# Tuning a minibinder against a Spirulina MntA antitoxin

The target is an MntA family adenylyltransferase from Spirulina, the antitoxin of a type VII toxin-antitoxin system. Its binding site spans hydrophobic helical surfaces, a proline-containing loop and a group of acidic residues in and around its strands.

Target sequence: MIHPIAPNSAILQELPYLKMLILFGSRAKGNPHVNSDWDFAVLYDHELYEQMIQKAQSWEFLKIYMVFSDYFQIPSEKIDIVELERCPPLLAYQIAEYGKLLYEEESGLFEKFRQQVVMSEQELLEERKILRDSLESFLQKRGV

Starting binder, 64 residues in three helices: MSKVEKLIELFIDLKNNSYYAINYTLYEPVEKVFEEVEDDLSSRLRKLFRKFIERVVERRAELI

Predicted complex (target, then binder):
Amino acid sequence: MIHPIAPNSAILQELPYLKMLILFGSRAKGNPHVNSDWDFAVLYDHELYEQMIQKAQSWEFLKIYMVFSDYFQIPSEKIDIVELERCPPLLAYQIAEYGKLLYEEESGLFEKFRQQVVMSEQELLEERKILRDSLESFLQKRGV
Amino acid sequence: MSKVEKLIELFIDLKNNSYYAINYTLYEPVEKVFEEVEDDLSSRLRKLFRKFIERVVERRAELI
């Protein structure tokens, strides 16, 4: 079982740019299967994250997965990390609606996020159609 | 830049640009470079990169 992280935990020391951490997907909904991923959504301090990327380049990206793996004791290949700043509307809605907050740097960050990504039923149907059409196009081009 | 570093950068570009529409111009280089370096990667990194590639498709299916 995954629990909220403490303010002085090792994960925050290794990833000082982390501002918010949310568990989503089947593990948050309570209906995983044995091979289900652990899906995490993150909000980063943009300036500090860019500074860390400038020093470590692309390897910083892999470090994040390894830090999560070591802290939560989850194999790194079972971890998926989504950056909320680059999150498409349908996924952001799912994270806001069904996600479980594990960390926020300041009170109210998660609620602010939830308010920013609300969609109507019609907007949801439209986004699902766009996604379905894109997947079908990809599979058709690869001969599936 | 090493081939592994190139793979990481290509995957970041693919991940950032393929959430709703698979960007085929980014997807093919990721697959090709991964196949070229796969045997040189540690078991942990090989599993991680294989999962990165698979998730481009799987993530979309979960949202439908």
């Amino acid at each position: 079982m995954i629990h909220p992280i403490a303010p002085n935990s090792a994960i925050l020391q290794e990833l000082p740019y982390l501002k918010m951490l949310i568990l989503f997907g089947s593990r948050a909904k309570g209906n995983p299967h044995v091979n289900s991923d652990w899906d995490f959504a993150v909000l980063y301090d943009h300036e500090l994250y860019e500074q860390m990327i400038q020093k470590a380049q692309s390897w910083e990206f892999l470090k994040i997965y390894m830090v999560f793996s070591d802290y939560f004791q989850i194999p790194s290949e079972k971890i998926d990390i989504v950056e909320l700043e680059r999150c498409p509307p349908l996924l952001a809605y799912q994270i806001a609606e069904y996600g479980k907050l594990l960390y926020e740097e300041e009170s109210g960050l998660f609620e602010k996020f939830r308010q920013q990504v609300v969609m109507s039923e019609q907007e949801l149907l439209e986004e699902r159609k766009i996604l379905r059409d894109s997947l079908e196009s990809f599979l058709q081009k690869r001969g599936v | 830049m090493s081939k592994v570093e190139k793979l990481i950068e290509l995957f970041i570009d693919l991940k950032n640009n393929s959430y709703y529409a698979i960007n085929y111009t980014l997807y093919e280089p990721v697959e090709k470079v991964f196949e070229e370096v796969e045997d040189d990667l540690s078991s942990r990194l090989r599993k991680l990169f294989r999962k990165f590639i698979e998730r481009v498709v799987e993530r979309r299916a979960e949202l439908i």

Nothing was measured experimentally; all structures and binding effects are computational predictions. Each candidate carried one or more binder substitutions and was compared with the reference, the best design up to that point.

## 1. R60V

R60V, in the binder's third helix, was predicted to be severely damaging. The arginine had rested against target L131, and the candidate could not be docked reliably. Arginine has a long nonpolar stem, and valine may have been too short to replace it.

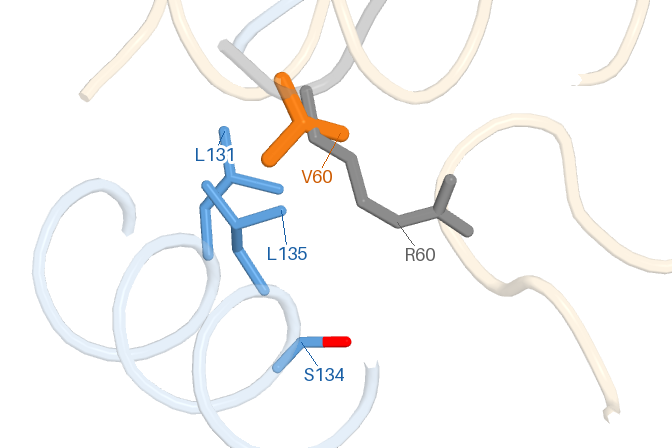
R60V near target L131, S134 and L135, with the old side chain gray, the new one orange and target residues blue. These views use one predicted model apiece and draw its polar contacts as dashes; the text goes by what most predictions agree on, which may be fewer bonds.

## 2. E5Y

In the first helix, E5Y was also predicted to be highly damaging. The glutamate had both touched target W59 and hydrogen-bonded to it. No convincing complex emerged with tyrosine, whose rigid ring perhaps could not reproduce that arrangement.

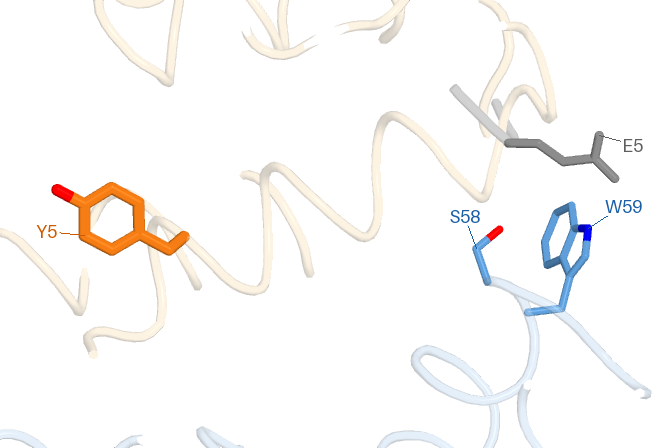
E5Y, overlaid on the earlier pose, beside target S58 and W59.

## 3. K15E

The first-helix charge reversal K15E was predicted to be very damaging. Lysine had formed a salt bridge with target D80 and a hydrogen bond to the backbone of target I81. The candidate's placement was uncertain, but glutamate would probably repel D80 and could not donate that bond.

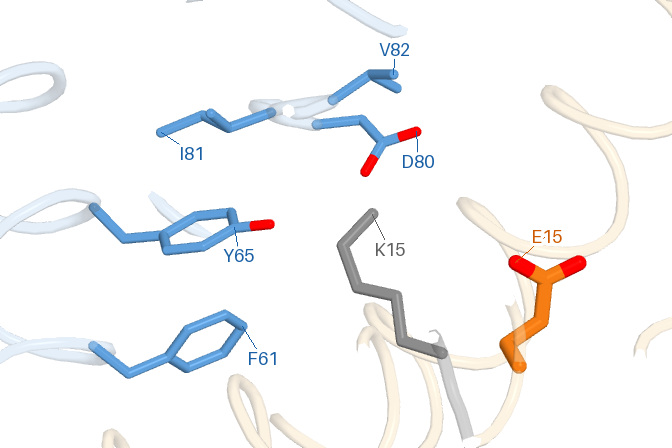
K15E, superposed on the earlier pose, with target F61, D80 and I81.

## 4. Y20I

Y20I, in the loop after the first helix, was predicted to be strongly damaging. Tyrosine had lain against target P88, P89, L90 and L131, with hydrogen bonds to the L90 backbone and, through its own backbone, to S134. Isoleucine gave no dependable pose, plausibly because it lacks the ring's breadth and hydroxyl.

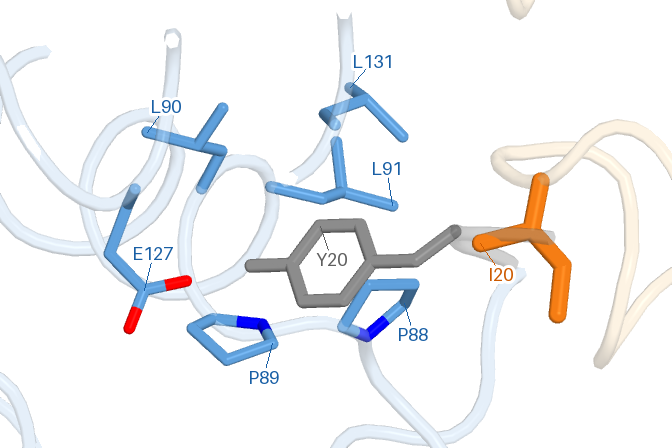
Y20I among target P88, P89, L90 and L131.

## 5. I22L and R44E

Together, I22L in the loop and R44E in the third helix were predicted to be severely damaging, leaving the binding mode unresolved. Binder I22 had touched target F138, while R44 had contacted target M66, hydrogen-bonded to S69 and paired with D70. A negative charge facing D70 was a plausible cause, though this candidate could not separate the substitutions.

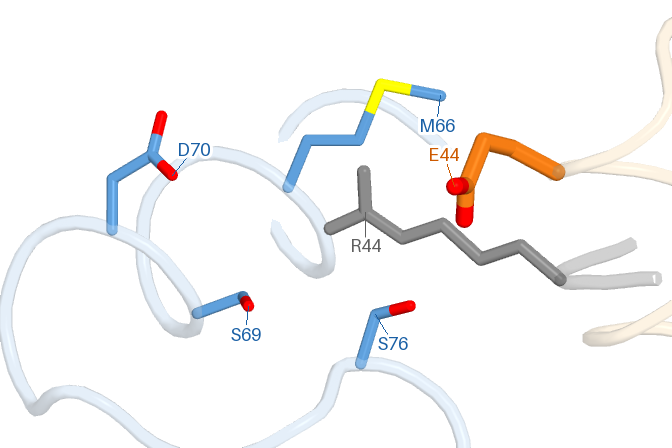
R44E near target M66, S69 and D70.

## 6. K51R

K51R, in the third helix, was predicted to be advantageous and became the reference. Arginine kept the lysine's contact with target E77 and added a salt bridge to target D37, probably helped by its longer reach and broad charged tip. Elsewhere, binder R55 gained a salt bridge to target D80, while binder Y20 lost contact with target L131.

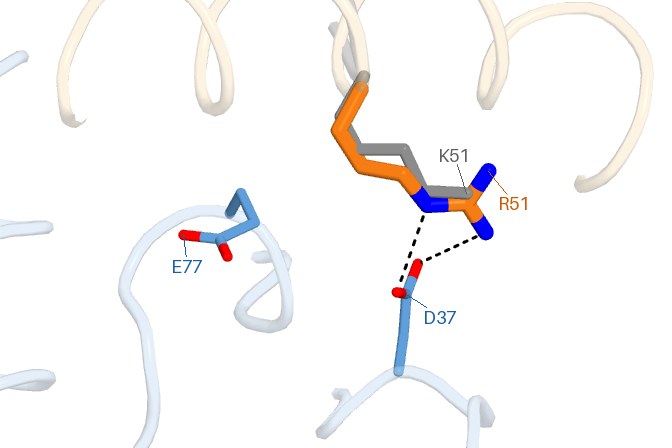
K51R beside target D37 and E77.

## 7. R51L

At the same position, R51L was predicted to be highly damaging. No trustworthy pose was found. Leucine cannot form the salt bridge to target D37, and a hydrocarbon likely suited the neighboring target E77 less well than either basic residue had.

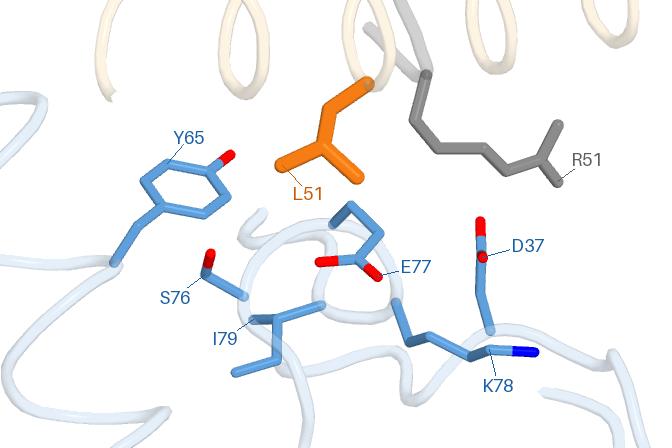
R51L, placed on the earlier pose, with target D37 and E77.

## 8. E9V and Y19M

Combining E9V in the first helix with Y19M in the loop was predicted to be very damaging. Binder E9 had hydrogen-bonded to target S58, and Y19 had leaned on target P88 and P89. Valine lacks a polar tip and methionine a ring, so either could have contributed to the poorly defined complex.

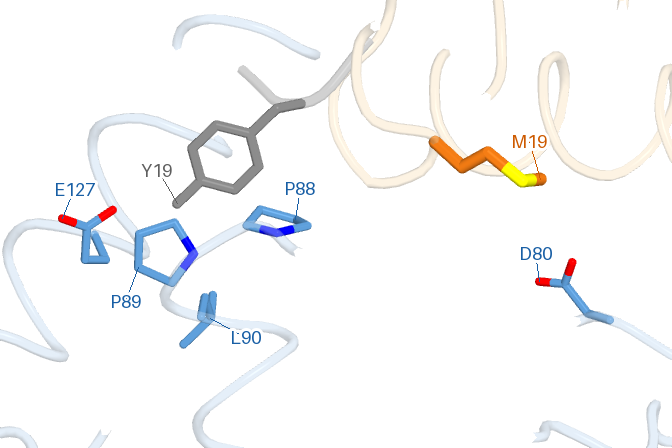
Y19M, overlaid on the earlier pose, near target P88 and P89.

## 9. R44L

R44L was predicted to be strongly damaging, with no settled binding mode. In this reference, the arginine's contact was with target M66, which leucine might seem to suit. Together with the R44E candidate, the result suggested a need for a long, basic side chain near target S69 and D70.

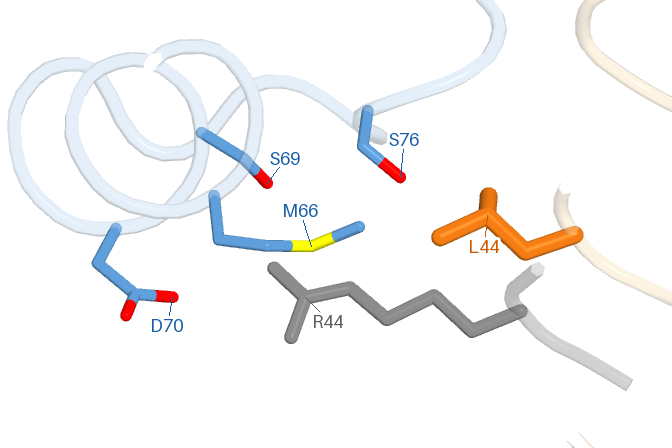
R44L, superposed on the earlier pose, with target M66, S69 and D70.

## 10. I22L and F52R

Pairing I22L with the third-helix substitution F52R was predicted to be advantageous, and both were carried forward. Binder L22 kept the contact with target F138 and gained a backbone hydrogen bond to target S134. Binder F52 had touched target F61 and Y65; arginine retained Y65, formed salt bridges with D37 and D80, and hydrogen-bonded to the backbone of E77 and I79.

Neither substitution could be credited alone. However, I22L was evidently compatible with a favorable prediction, which pointed toward R44E as the problem in candidate 5.

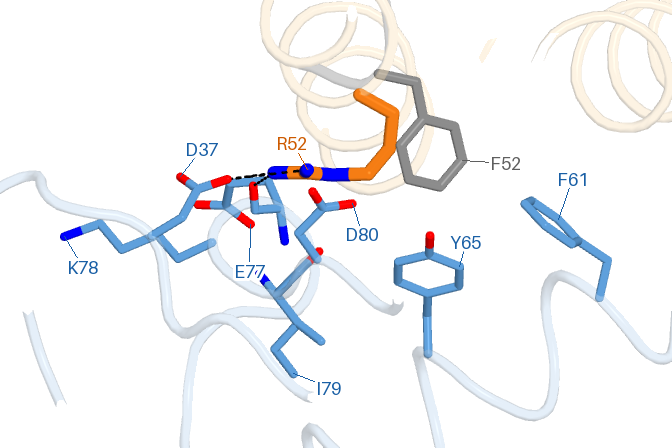
F52R among target D37, F61, Y65 and D80.

## 11. N16Y

N16Y, in the first helix, was predicted to be tolerated, with essentially no change, and the reference stayed. Asparagine had touched and hydrogen-bonded to target R86. Tyrosine still touched R86 but lay against target E83 too and bonded to its backbone instead, apparently an even trade.

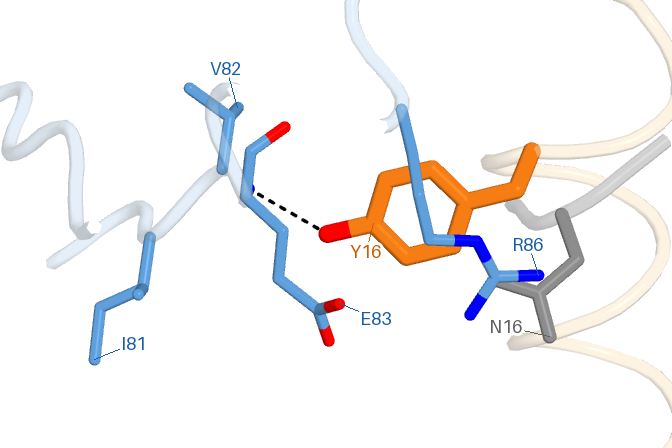
N16Y beside target E83 and R86.

## 12. R55Q

The prediction for R55Q, in the third helix, was severely damaging. Arginine had formed salt bridges with target D37 and D39, and the candidate could not be positioned with confidence. Glutamine is polar but shorter and neutral, so it probably left these acids uncompensated.

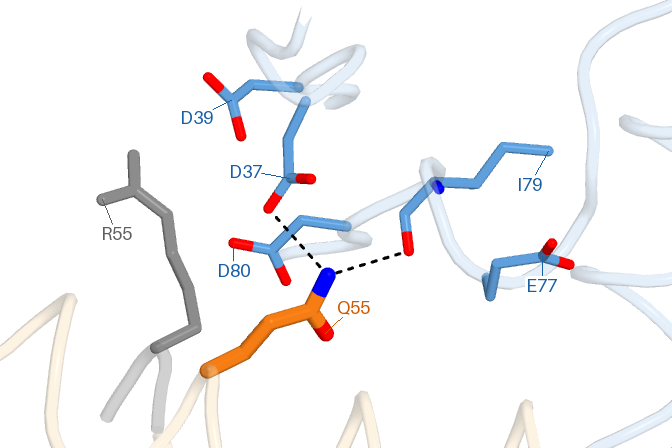
R55Q facing target D37, D39 and D80.

## 13. R51I

R51I was predicted to be highly damaging. Isoleucine still touched target E77 but lost the salt bridge to D37. Binder K47 gained a salt bridge to target E77, while binder Y19 and R44 lost contacts with target P88 and S76, respectively. As with leucine, removing the positive charge seemed the likeliest cause.

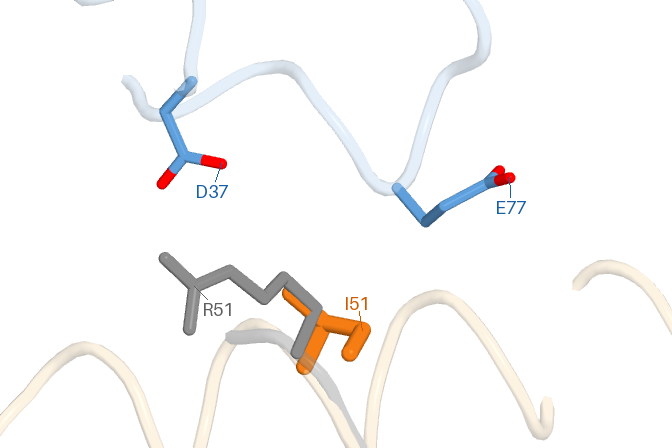
R51I next to target D37 and E77.

## 14. Y19L

On its own, the loop substitution Y19L was predicted to be very damaging, and no reliable complex resulted. Tyrosine had rested on target P88. Aromatic rings stack well against proline, which may explain why neither leucine nor the earlier methionine-bearing candidate fared well.

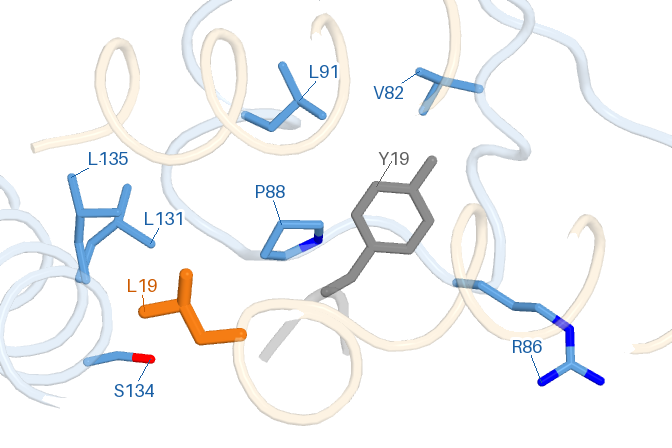
Y19L, placed on the earlier pose, near target R86, P88 and L91.

## 15. A21S and R59G

A21S in the loop and R59G in the third helix were jointly predicted to be strongly damaging. Binder A21 had only grazed target S134, whereas R59 had contacted target F24 and L91 and paired with D39 and D80. Glycine removes that side chain and can weaken a helix, making it the likelier, though unproven, reason for the uncertain pose.

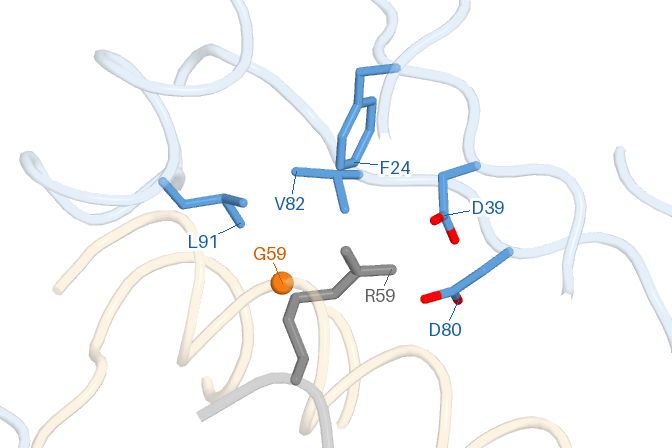
R59G, overlaid on the earlier pose, with target F24, D39, D80 and L91.

## 16. I64V

Trimming the binder's last residue with I64V was predicted to be advantageous, giving a new reference. Valine kept the isoleucine's contacts with target L131 and R132 but no longer reached L135. Binder L63 gained a backbone hydrogen bond to target R128, and Y19 shifted from target P88 to C87. Binder K15 lost its salt bridge to target D80, and R51 its contact with target E77. These mixed changes did not clearly explain the gain.

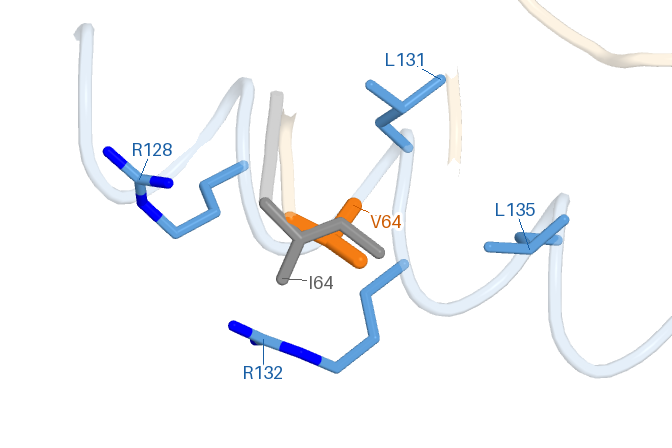
I64V near target R128, L131, R132 and L135.

## 17. R52M

R52M was predicted to be advantageous and was adopted. Methionine gave up the arginine's salt bridges to target D37 and D80, its backbone hydrogen bonds and its contact with Y65, settling against target F61 instead. Binder K15 also reached F61, while R51 and R55 regained contacts with target E77.

With other binder arginines already serving the acidic patch, the charge at position 52 was apparently dispensable. A flexible, nonpolar side chain may have fitted the patch's aromatic border better.

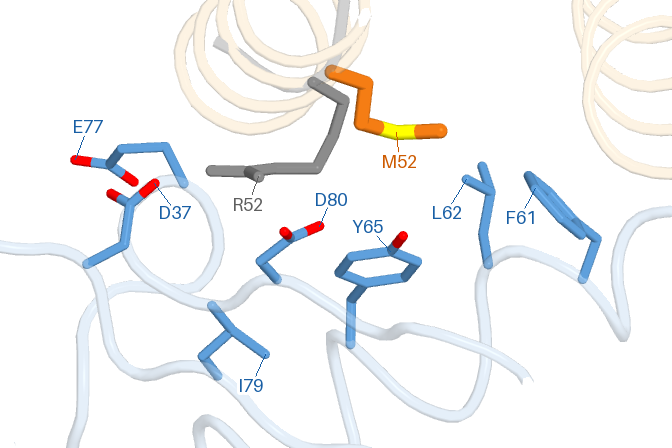
R52M among target D37, F61, Y65 and D80.

## 18. N16Y

Applied to the updated reference, N16Y was predicted to be damaging. Tyrosine again exchanged the hydrogen bond to target R86 for one to the E83 backbone. This time, binder E9, K15 and R44 lost contacts with target S58, F61 and S76, respectively, although K15, Y19 and Y20 gained others. The same local trade had been neutral before, suggesting that its cost depended on the surrounding interface.

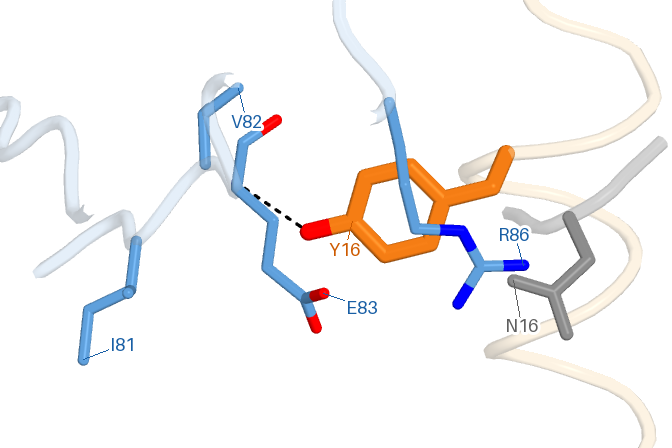
N16Y with target I81, E83 and R86.

## 19. R59F

R59F was predicted to be damaging. Phenylalanine kept the contact with target L91 and added P88, but lost F24 and the salt bridges to D39 and D80. Binder R55 picked up target D39, while binder K15 and M52 parted from target F61. Extra nonpolar surface apparently could not replace arginine's combination of stem and charge.

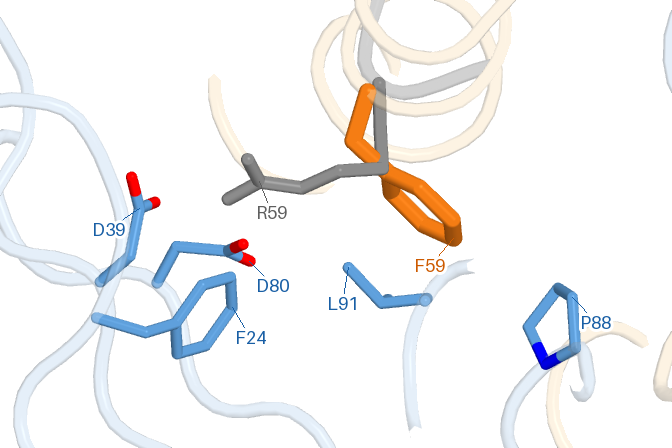
R59F among target F24, D39, D80, P88 and L91.

## What the predictions favor

The best design was candidate 17, which carried I22L, K51R, F52M and I64V relative to the start. It was predicted to bind far better than the starting binder, with a confidently modelled interface.

Final sequence: MSKVEKLIELFIDLKNNSYYALNYTLYEPVEKVFEEVEDDLSSRLRKLFRRMIERVVERRAELV

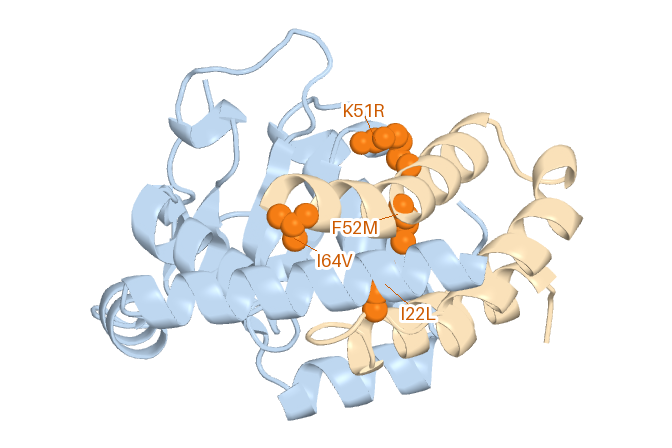
The final complex, with the target pale blue, the binder pale orange and side chains that differ from the start as orange spheres.

The predictions favored arginines at binder positions 51, 55 and 59, facing target D37, D39, E77 and D80, with R44 near target D70 and K15 near the target I81 backbone. They also favored tyrosines at binder positions 19 and 20 along the target's R86–P89 loop, glutamate at 5 beside target W59, and the long R60 side chain against target L131.

Nonpolar residues completed the modelled interface: binder I8, F11, I12 and M52 around target F61, L22 against target F138, and L63 and V64 by target L131. Position 16 gained nothing from replacing asparagine with tyrosine.

The predictions argued against neutralizing or reversing the key positive charges, or replacing the loop tyrosines with aliphatic residues. Yet more salt bridges were not always better: at binder position 52, on the acidic patch's edge, methionine was preferred to arginine.